Changes to a nanobody designed against an archaeal HEPN domain protein

The target was a HEPN domain-containing protein from unclassified Candidatus Hadarchaeia, possibly one domain of a longer chain. Its site was a largely helical surface mixing aromatic, aliphatic and charged side chains. All structures were predicted, and every binding outcome was computed from them rather than measured.

Target sequence: MTYLDHLEQAKFWLSAAKYVFGLQVETRNKYTVASALAIHAAIKANDSLTTRFLGRVARRHEDAPALFLELVRRNYLPSEEARHRDTLAEAIREKSAADYHAEFFSKQDAEDLIRKAEKFVEMTEKHQKPSR

Starting nanobody sequence: QVQLVESGGGLVQAGGSLRLSCAASRRTSFLFAMAWFRQAPGKEREFVAKILYEFGITTYGDSVKGRFTISRDNAEYLVYLQMDSLKPEDTAVYYCAAAEFYSSENPPSTFDYWGQGTQVTVSS

Structure prediction before any mutation:
């Protein structure tokens, strides 16, 4: 799977999150699903970067923030992007904690995660360009 | 903040064709859907067409179905409205709009960003 395939998937995951978030059904369960979709978007955006610059992806989602930091440590990304490591790590921890405790995400939680994923995908697009 | 700019409006004879363009000021990872509305003098804004940007799924108002086609540019910032078989009743100011989230209905209130509009005039 190419780094461009990973980026395309990240955009699809993000759009799916926005679709589910906007469904006009009376259930709080949609916000948990939208949150999971947003977190996957961020993970796939990270996979795009690590595929391009490191030739691999994290084996587990929990390993993705460390692999992202490696991009910064090796100067493949500028140092100002290092702040996105914590964003990614927090999102993954929130999903893992909610899954373990069988917790619901609120509407605000889902919106916050969608915004975090948007910023991560935007950062990824900035550092990725189609080959010409 | 996203800015939308319409172009391509003008005067055309009934039965003719016209193509409108809408340019977004930023790459659209924030935009879920883009749409066209129109407003004739003394009337409310009318839904014309919508595209779910990343998915390419389209929806049309009944009055234009089969005559108008909404499409997107692969370069990720443009949406087009191809208008064929134009009628004098299509005369209106055409507005581009965008939404950050899905909505199953298309009232103007479900769109977050709006362009300034472009005039289309269809003469008899």
């Amino acid at each position: 799977m190419t780094y461009l395939d990973h980026l395309e998937q990240a955009k699809f995951w993000l759009s799916a999150a926005k679709y589910v978030f906007g469904l006009q059904v009376e259930t709080r369960n949609k916000y948990t699903v939208a949150s999971a979709l947003a977190i996957h978007a961020a993970i796939k955006a990270n996979d795009s970067l690590t595929t391009r610059f490191l030739g691999r992806v994290a084996r587990r989602h929990e390993d993705a923030p460390a692999l992202f930091l490696e991009l910064v440590r090796r100067n493949y990304l500028p140092s100002e992007e290092a702040r996105h490591r914590d964003t990614l790590a927090e999102a993954i921890r929130e999903k893992s904690a909610a899954d373990y405790h069988a917790e619901f995400f609120s509407k605000q939680d889902a919106e916050d995660l969608i915004r975090k994923a948007e910023k991560f995908v935007e950062m990824t697009e900035k550092h990725q360009k189609p080959s010409r | 903040q996203v800015q939308l700019v319409e172009s391509g409006g003008g005067l055309v004879q009934a039965g003719g064709s016209l193509r409108l363009s809408c340019a977004a000021s930023r790459r659209t990872s924030f935009l879920f859907a883009m749409a066209w509305f129109r407003q004739a003098p003394g009337k409310e804004r009318e839904f014309v067409a919508k595209i779910l940007y990343e998915f390419g799924i389209t929806t049309y108002g009944d009055s234009v179905k089969g005559r108008f086609t909404i499409s997107r540019d692969n370069a990720e910032y443009l949406v087009y409205l191809q208008m064929d078989s134009l009628k004098p009743e299509d005369t209106a100011v055409y507005y581009c709009a965008a939404a950050e989230f899905y909505s199953s209905e298309n009232p103007p209130s479900t769109f977050d960003y709006w362009g300034q509009g472009t005039q289309v005039t269809v003469s008899s």

Numbering ran sequentially along each chain, not by an antibody scheme. The nanobody initially used CDR1 to reach target Lys18, Tyr19, Glu118, Glu122 and Glu125, CDR2 for Lys11 and Ser15, and CDR3 for Lys18, Tyr19, Phe21 to Leu23, Ile114 and Arg115. Each step changed the parent sequence, meaning the best design up to that point.

In the first step, Leu52 to Ile in CDR2 greatly impaired predicted binding, and no reliable pose was found. Leu52 had made no steady target contact, so lost contacts did not explain this; branching nearer the backbone may have disturbed the loop.

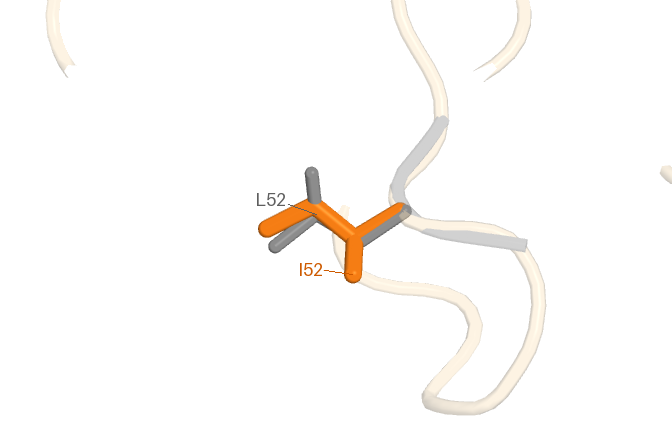
Leu52 to Ile on the earlier pose, with the old side chain gray and the new orange; target residues, blue in close-ups, are too distant to appear. In every panel, a dashed line is a polar contact in that particular model; the text counts only contacts that most of the models share.

Phe101 to Tyr with Ser104 to Pro, both in CDR3, gave a predicted gain in affinity. Tyr101 kept the packing against target Lys18, Phe21 and Ile114, though not Arg115. Pro104 rested on target Gln24, which serine had only grazed, and may have stiffened the loop. Neither change could be credited alone, and both entered the parent sequence.

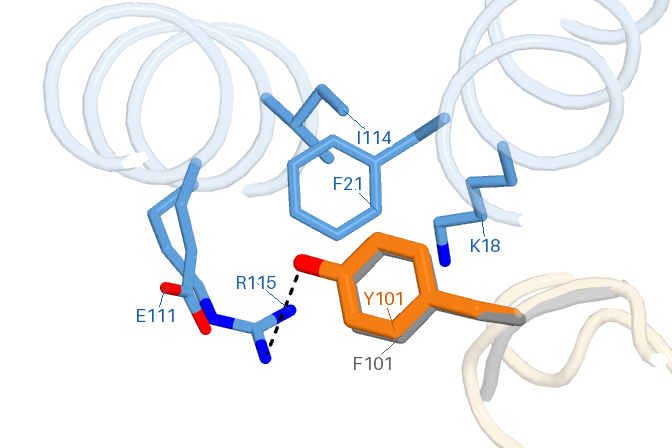
Phe101 to Tyr beside target Lys18, Phe21, Ile114 and Arg115.

Introducing Phe32 to Leu in CDR1 lowered the modelled affinity. Leucine still met target Ser15 and Lys18 but lost Tyr19, suggesting that the larger aromatic ring was needed to span all three. Phe32 was retained.

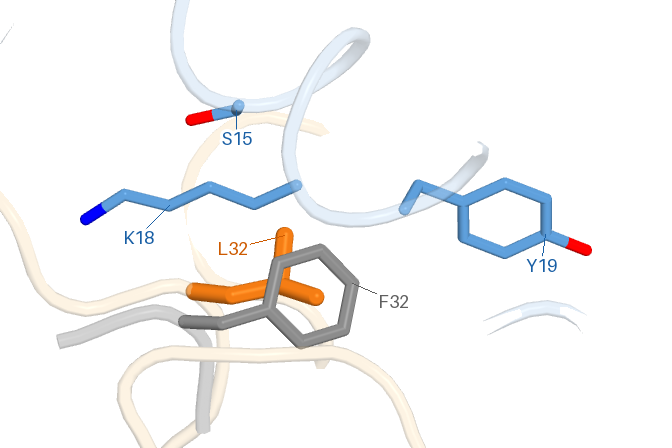
Phe32 to Leu beside target Ser15, Lys18 and Tyr19.

The model suggested that Tyr102 to Val with Pro104 to His left affinity far lower, with no dependable pose. Tyr102 had covered target Tyr19, Gly22 and Leu23 and formed a backbone-to-backbone hydrogen bond with Lys18, while Pro104 had lain against Gln24. Either change could have unsettled this part of CDR3.

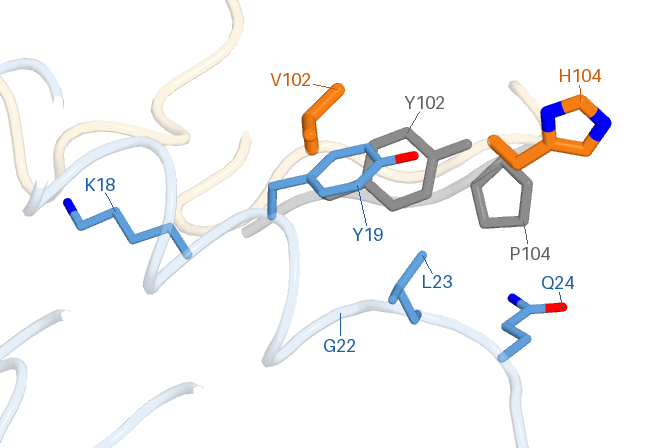
Tyr102 to Val and Pro104 to His on the earlier pose, near target Lys18, Tyr19, Gly22, Leu23 and Gln24.

The Glu54 to Ile variant, in CDR2, was predicted to bind far worse than the parent sequence and could not be placed with confidence. Glutamate had packed against target Lys11, Phe12 and Ser15. The change removed a negative charge near a lysine, but the contacts did not establish a cause.

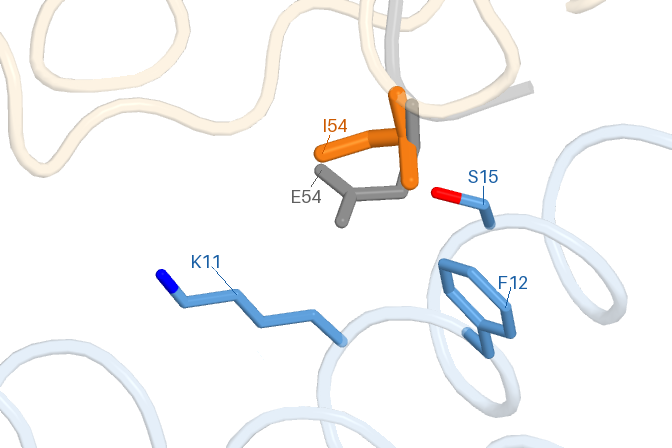
Glu54 to Ile on the earlier pose, near target Lys11, Phe12 and Ser15.

Tyr101 to Asn was computed to be strongly affinity-lowering, leaving the pose uncertain. A short polar amide probably could not replace the ring lying against target Phe21, Ile114 and the long side chain of Lys18.

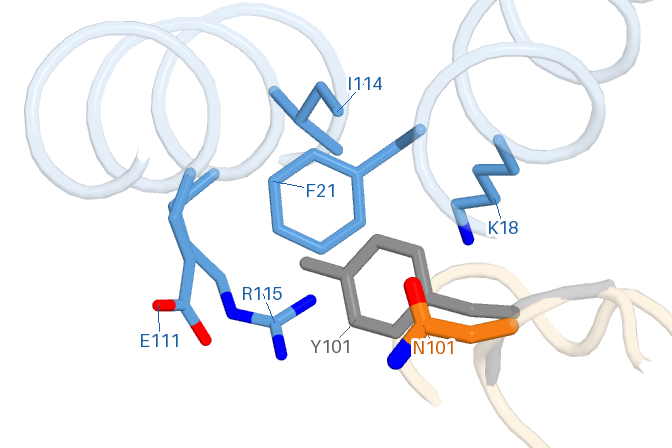
Tyr101 to Asn on the earlier pose, near target Lys18, Phe21 and Ile114.

Together, Phe32 to Pro and Ser103 to Arg severely impaired predicted binding, and no convincing complex emerged. Proline removed the ring that met target Ser15, Lys18 and Tyr19 and restricted the CDR1 backbone. Arginine added bulk and charge where CDR3 had just brushed Gln24. Their effects could not be separated.

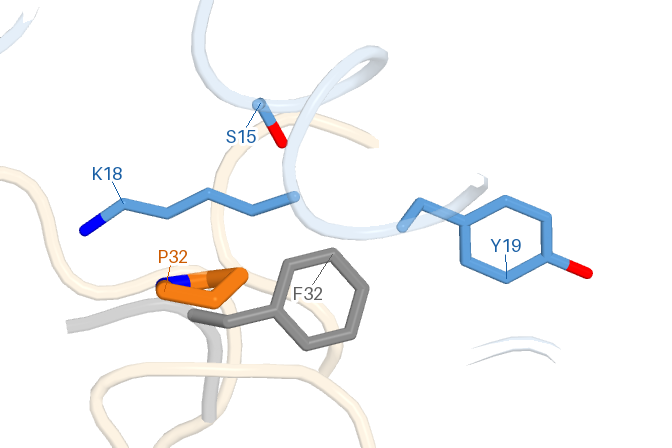
Phe32 to Pro beside target Ser15, Lys18 and Tyr19.

Ser29 to Gln with Phe32 to Ser gave a large predicted loss in affinity and no trustworthy pose. Ser29 had only skimmed target Glu125, whereas Phe32 had three packing partners. Losing the ring was a plausible cause, although the glutamine may have contributed.

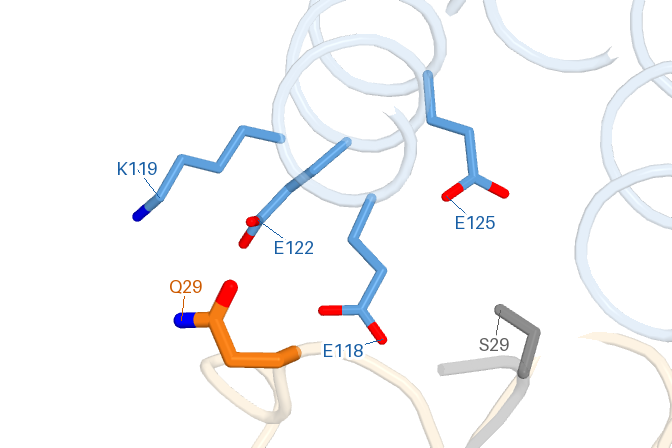
Ser29 to Gln on the earlier pose, near target Glu118, Glu122 and Glu125.

Introducing Glu54 to Gly sharply lowered the expected affinity, and the binder was not reliably positioned. Glycine offered no side chain to target Lys11, Phe12 and Ser15, and may also have loosened CDR2.

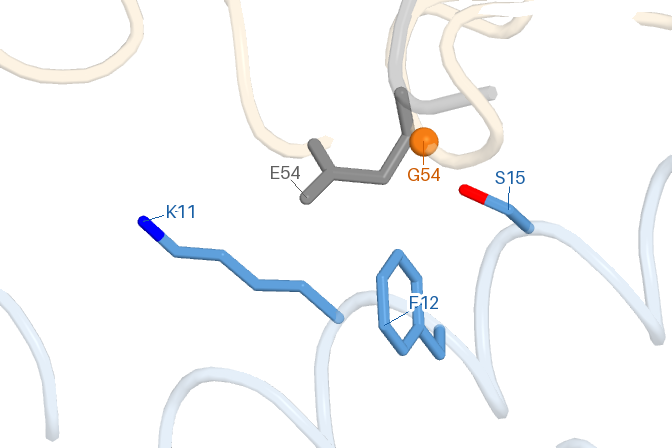
Glu54 to Gly beside target Lys11, Phe12 and Ser15.

In the model, Tyr101 to Leu left affinity far lower than before, with the pose unresolved. Since both leucine and asparagine fared badly, the surface formed by target Lys18, Phe21 and Ile114 appeared to need a broad, flat ring, beyond hydrophobicity alone.

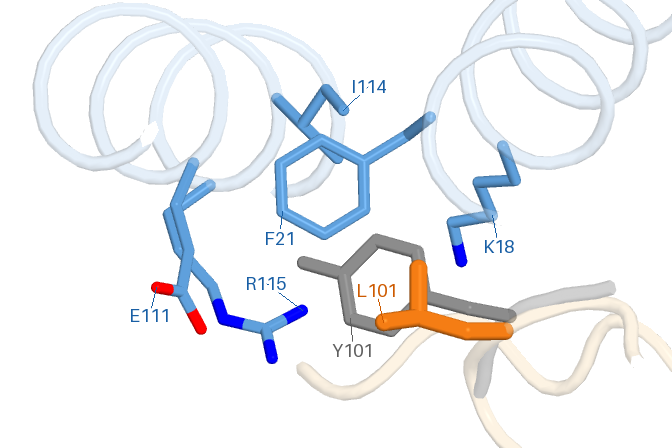
Tyr101 to Leu on the earlier pose, near target Lys18, Phe21 and Ile114.

The Ser103 to Leu variant was predicted to bind far worse, and its placement was unreliable. The serine's marginal contact with target Gln24 did little to explain this. Together with the earlier arginine variant, it hinted that CDR3 tolerated little bulk here.

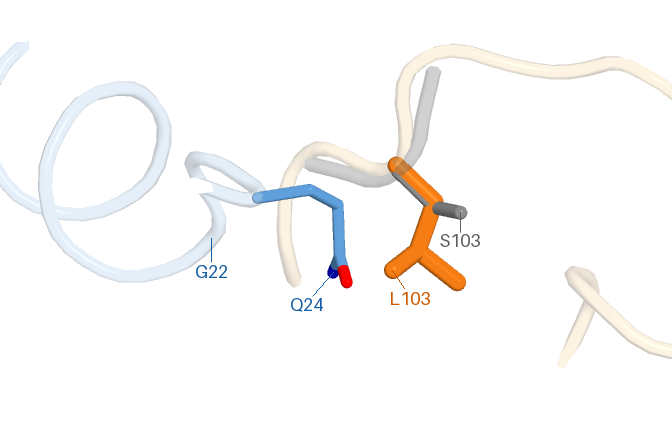
Ser103 to Leu beside target Gly22 and Gln24.

Tyr102 to Asp was computed to be strongly affinity-lowering and yielded no credible pose. It put a short, charged group where a ring had covered target Tyr19, Gly22 and Leu23. Glycine leaves room for a ring to lie close to a helix, and aspartate probably neither filled that space nor suited its nonpolar surroundings.

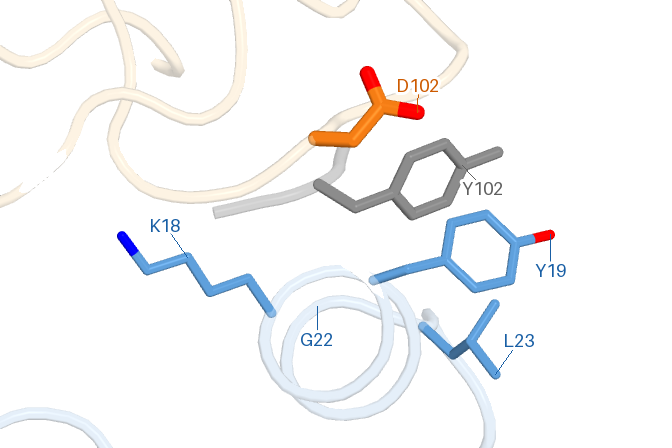
Tyr102 to Asp on the earlier pose, near target Lys18, Tyr19, Gly22 and Leu23.

Phe55 to Leu in CDR2 greatly impaired predicted binding, leaving no well-defined complex. Phe55 had packed only on target Ser15, so the loss exceeded what its contacts suggested. The ring may also have supported the loop. The parent sequence still carried only Tyr101 and Pro104 as changes.

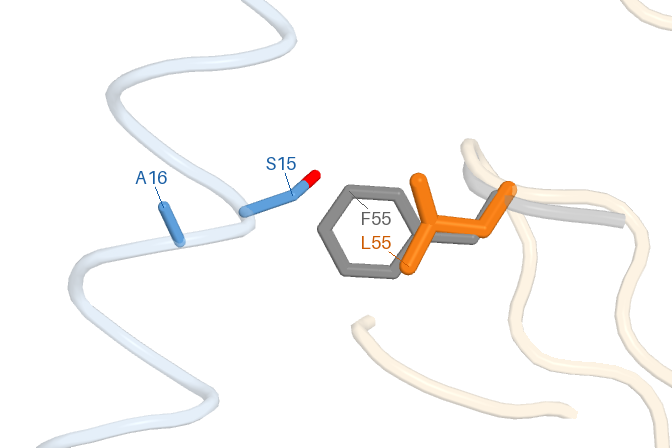
Phe55 to Leu on the earlier pose, near target Ser15 and Ala16.

Phe30 to Arg in CDR1 gave a predicted gain in affinity. The backbone hydrogen bond to target Lys18 survived, the ring's packing on Glu118 was lost, and neighboring binder Ser29 gained a hydrogen bond to the Glu118 backbone. A flexible, positive side chain plausibly suited the acidic patch of Glu118 and Glu122. Arg30 joined the parent sequence.

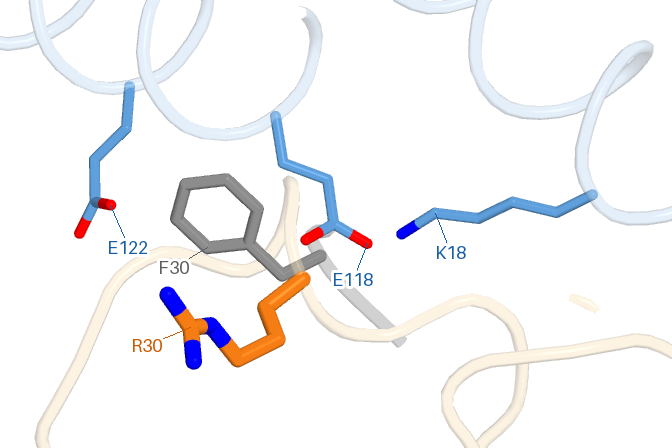
Phe30 to Arg beside target Lys18, Glu118 and Glu122.

Introducing Phe32 to Leu into this new parent sequence lowered the modelled affinity. Leucine again kept target Ser15 and Lys18 and lost Tyr19. Binder Leu52 now packed on Tyr19, but evidently did not compensate, and Phe32 stayed.

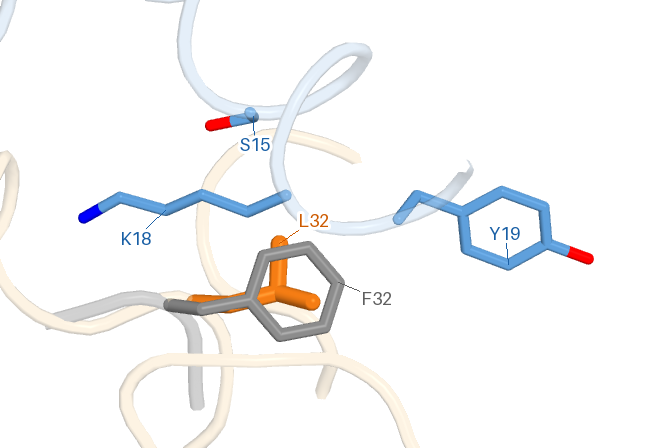
Phe32 to Leu beside target Ser15, Lys18 and Tyr19.

The model suggested that Glu54 to Ile, made with Arg30 present, left affinity higher than before. Glutamate here touched target Lys11 and Ser15, while isoleucine also reached Phe12, a natural partner for a nonpolar side chain. The same change had fared far worse alongside Phe30, so its value depended on context, perhaps because the altered CDR1 steadied the pose. Ile54 was carried forward.

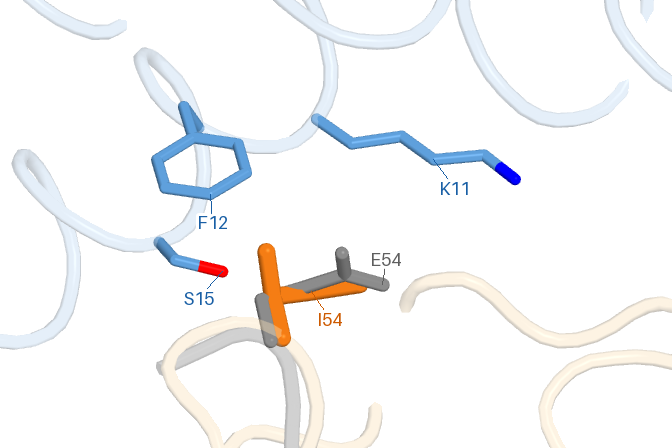
Glu54 to Ile beside target Lys11, Phe12 and Ser15.

The variant combining Phe32 to Leu with Glu100 to Asp, in CDR3, was predicted to bind far worse. Leu32 again missed target Tyr19, and the shorter Asp100 lost the salt bridge to Arg115 and sat near the like-charged Glu118. Binder Arg30 moved away from Arg115 and paired with Glu122, but the Ser29 bond to Glu118 and the Ile54 contact with Lys11 disappeared. Leu32 alone had cost less in earlier backgrounds, so Asp100 probably added to the loss.

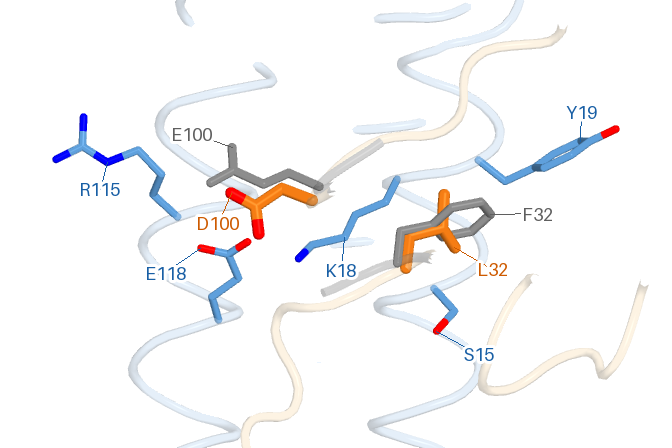
Phe32 to Leu and Glu100 to Asp beside target Ser15, Lys18, Tyr19, Arg115 and Glu118.

Phe32 to Arg was computed to be strongly affinity-lowering, with no secure pose. It removed the ring from target Ser15, Lys18 and Tyr19 and probably brought a positive charge close to Lys18.

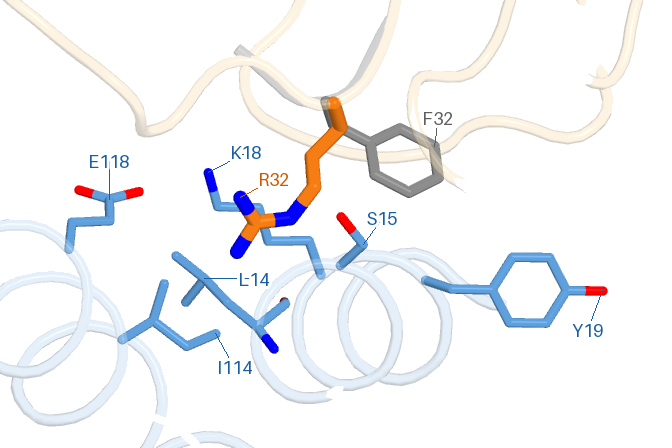
Phe32 to Arg on the earlier pose, near target Ser15, Lys18 and Tyr19.

The best design overall combined Phe30 to Arg, Glu54 to Ile, Phe101 to Tyr and Ser104 to Pro. It was predicted to bind far better than the starting nanobody, with a confidently modelled interface.

Final sequence: QVQLVESGGGLVQAGGSLRLSCAASRRTSRLFAMAWFRQAPGKEREFVAKILYIFGITTYGDSVKGRFTISRDNAEYLVYLQMDSLKPEDTAVYYCAAAEYYSPENPPSTFDYWGQGTQVTVSS

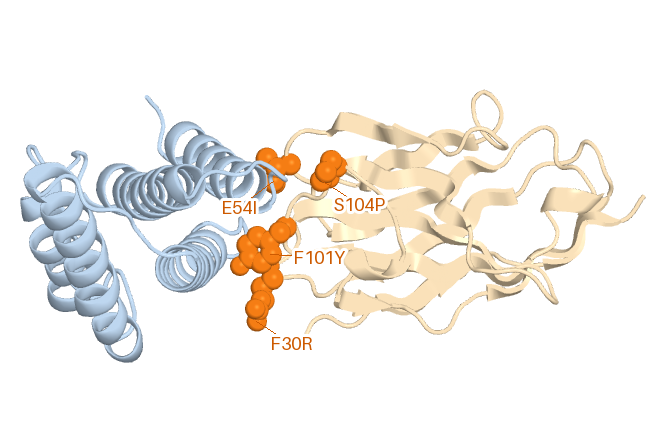
The final complex, with the target pale blue, the binder pale orange and side chains differing from the start as orange spheres.

Overall, the predictions favored aromatic rings around target Lys18: binder Phe32 against Ser15, Lys18 and Tyr19; Tyr101 against Lys18, Phe21 and Ile114, with a hydrogen bond to Arg115 in the final model; and Tyr102 over Tyr19, Gly22 and Leu23. Phe55 added a ring against Phe12, Ser15 and Ala16. The backbones of binder Ser29, Arg30 and Tyr102 also hydrogen-bonded to Lys18.

Around this core, the predictions favored complementary charges, with binder Glu100 reaching target Arg115 and Arg30 forming a salt bridge to Glu118 despite lying near Arg115. Nonpolar Ile54 suited target Phe12, though only once Arg30 was present, and Pro104, adopted together with Tyr101, rested on Gln24. The predictions argued against replacing any of the four rings with a nonaromatic side chain, enlarging Ser103, putting glycine at 54 or isoleucine at 52, and, less certainly, shortening Glu100.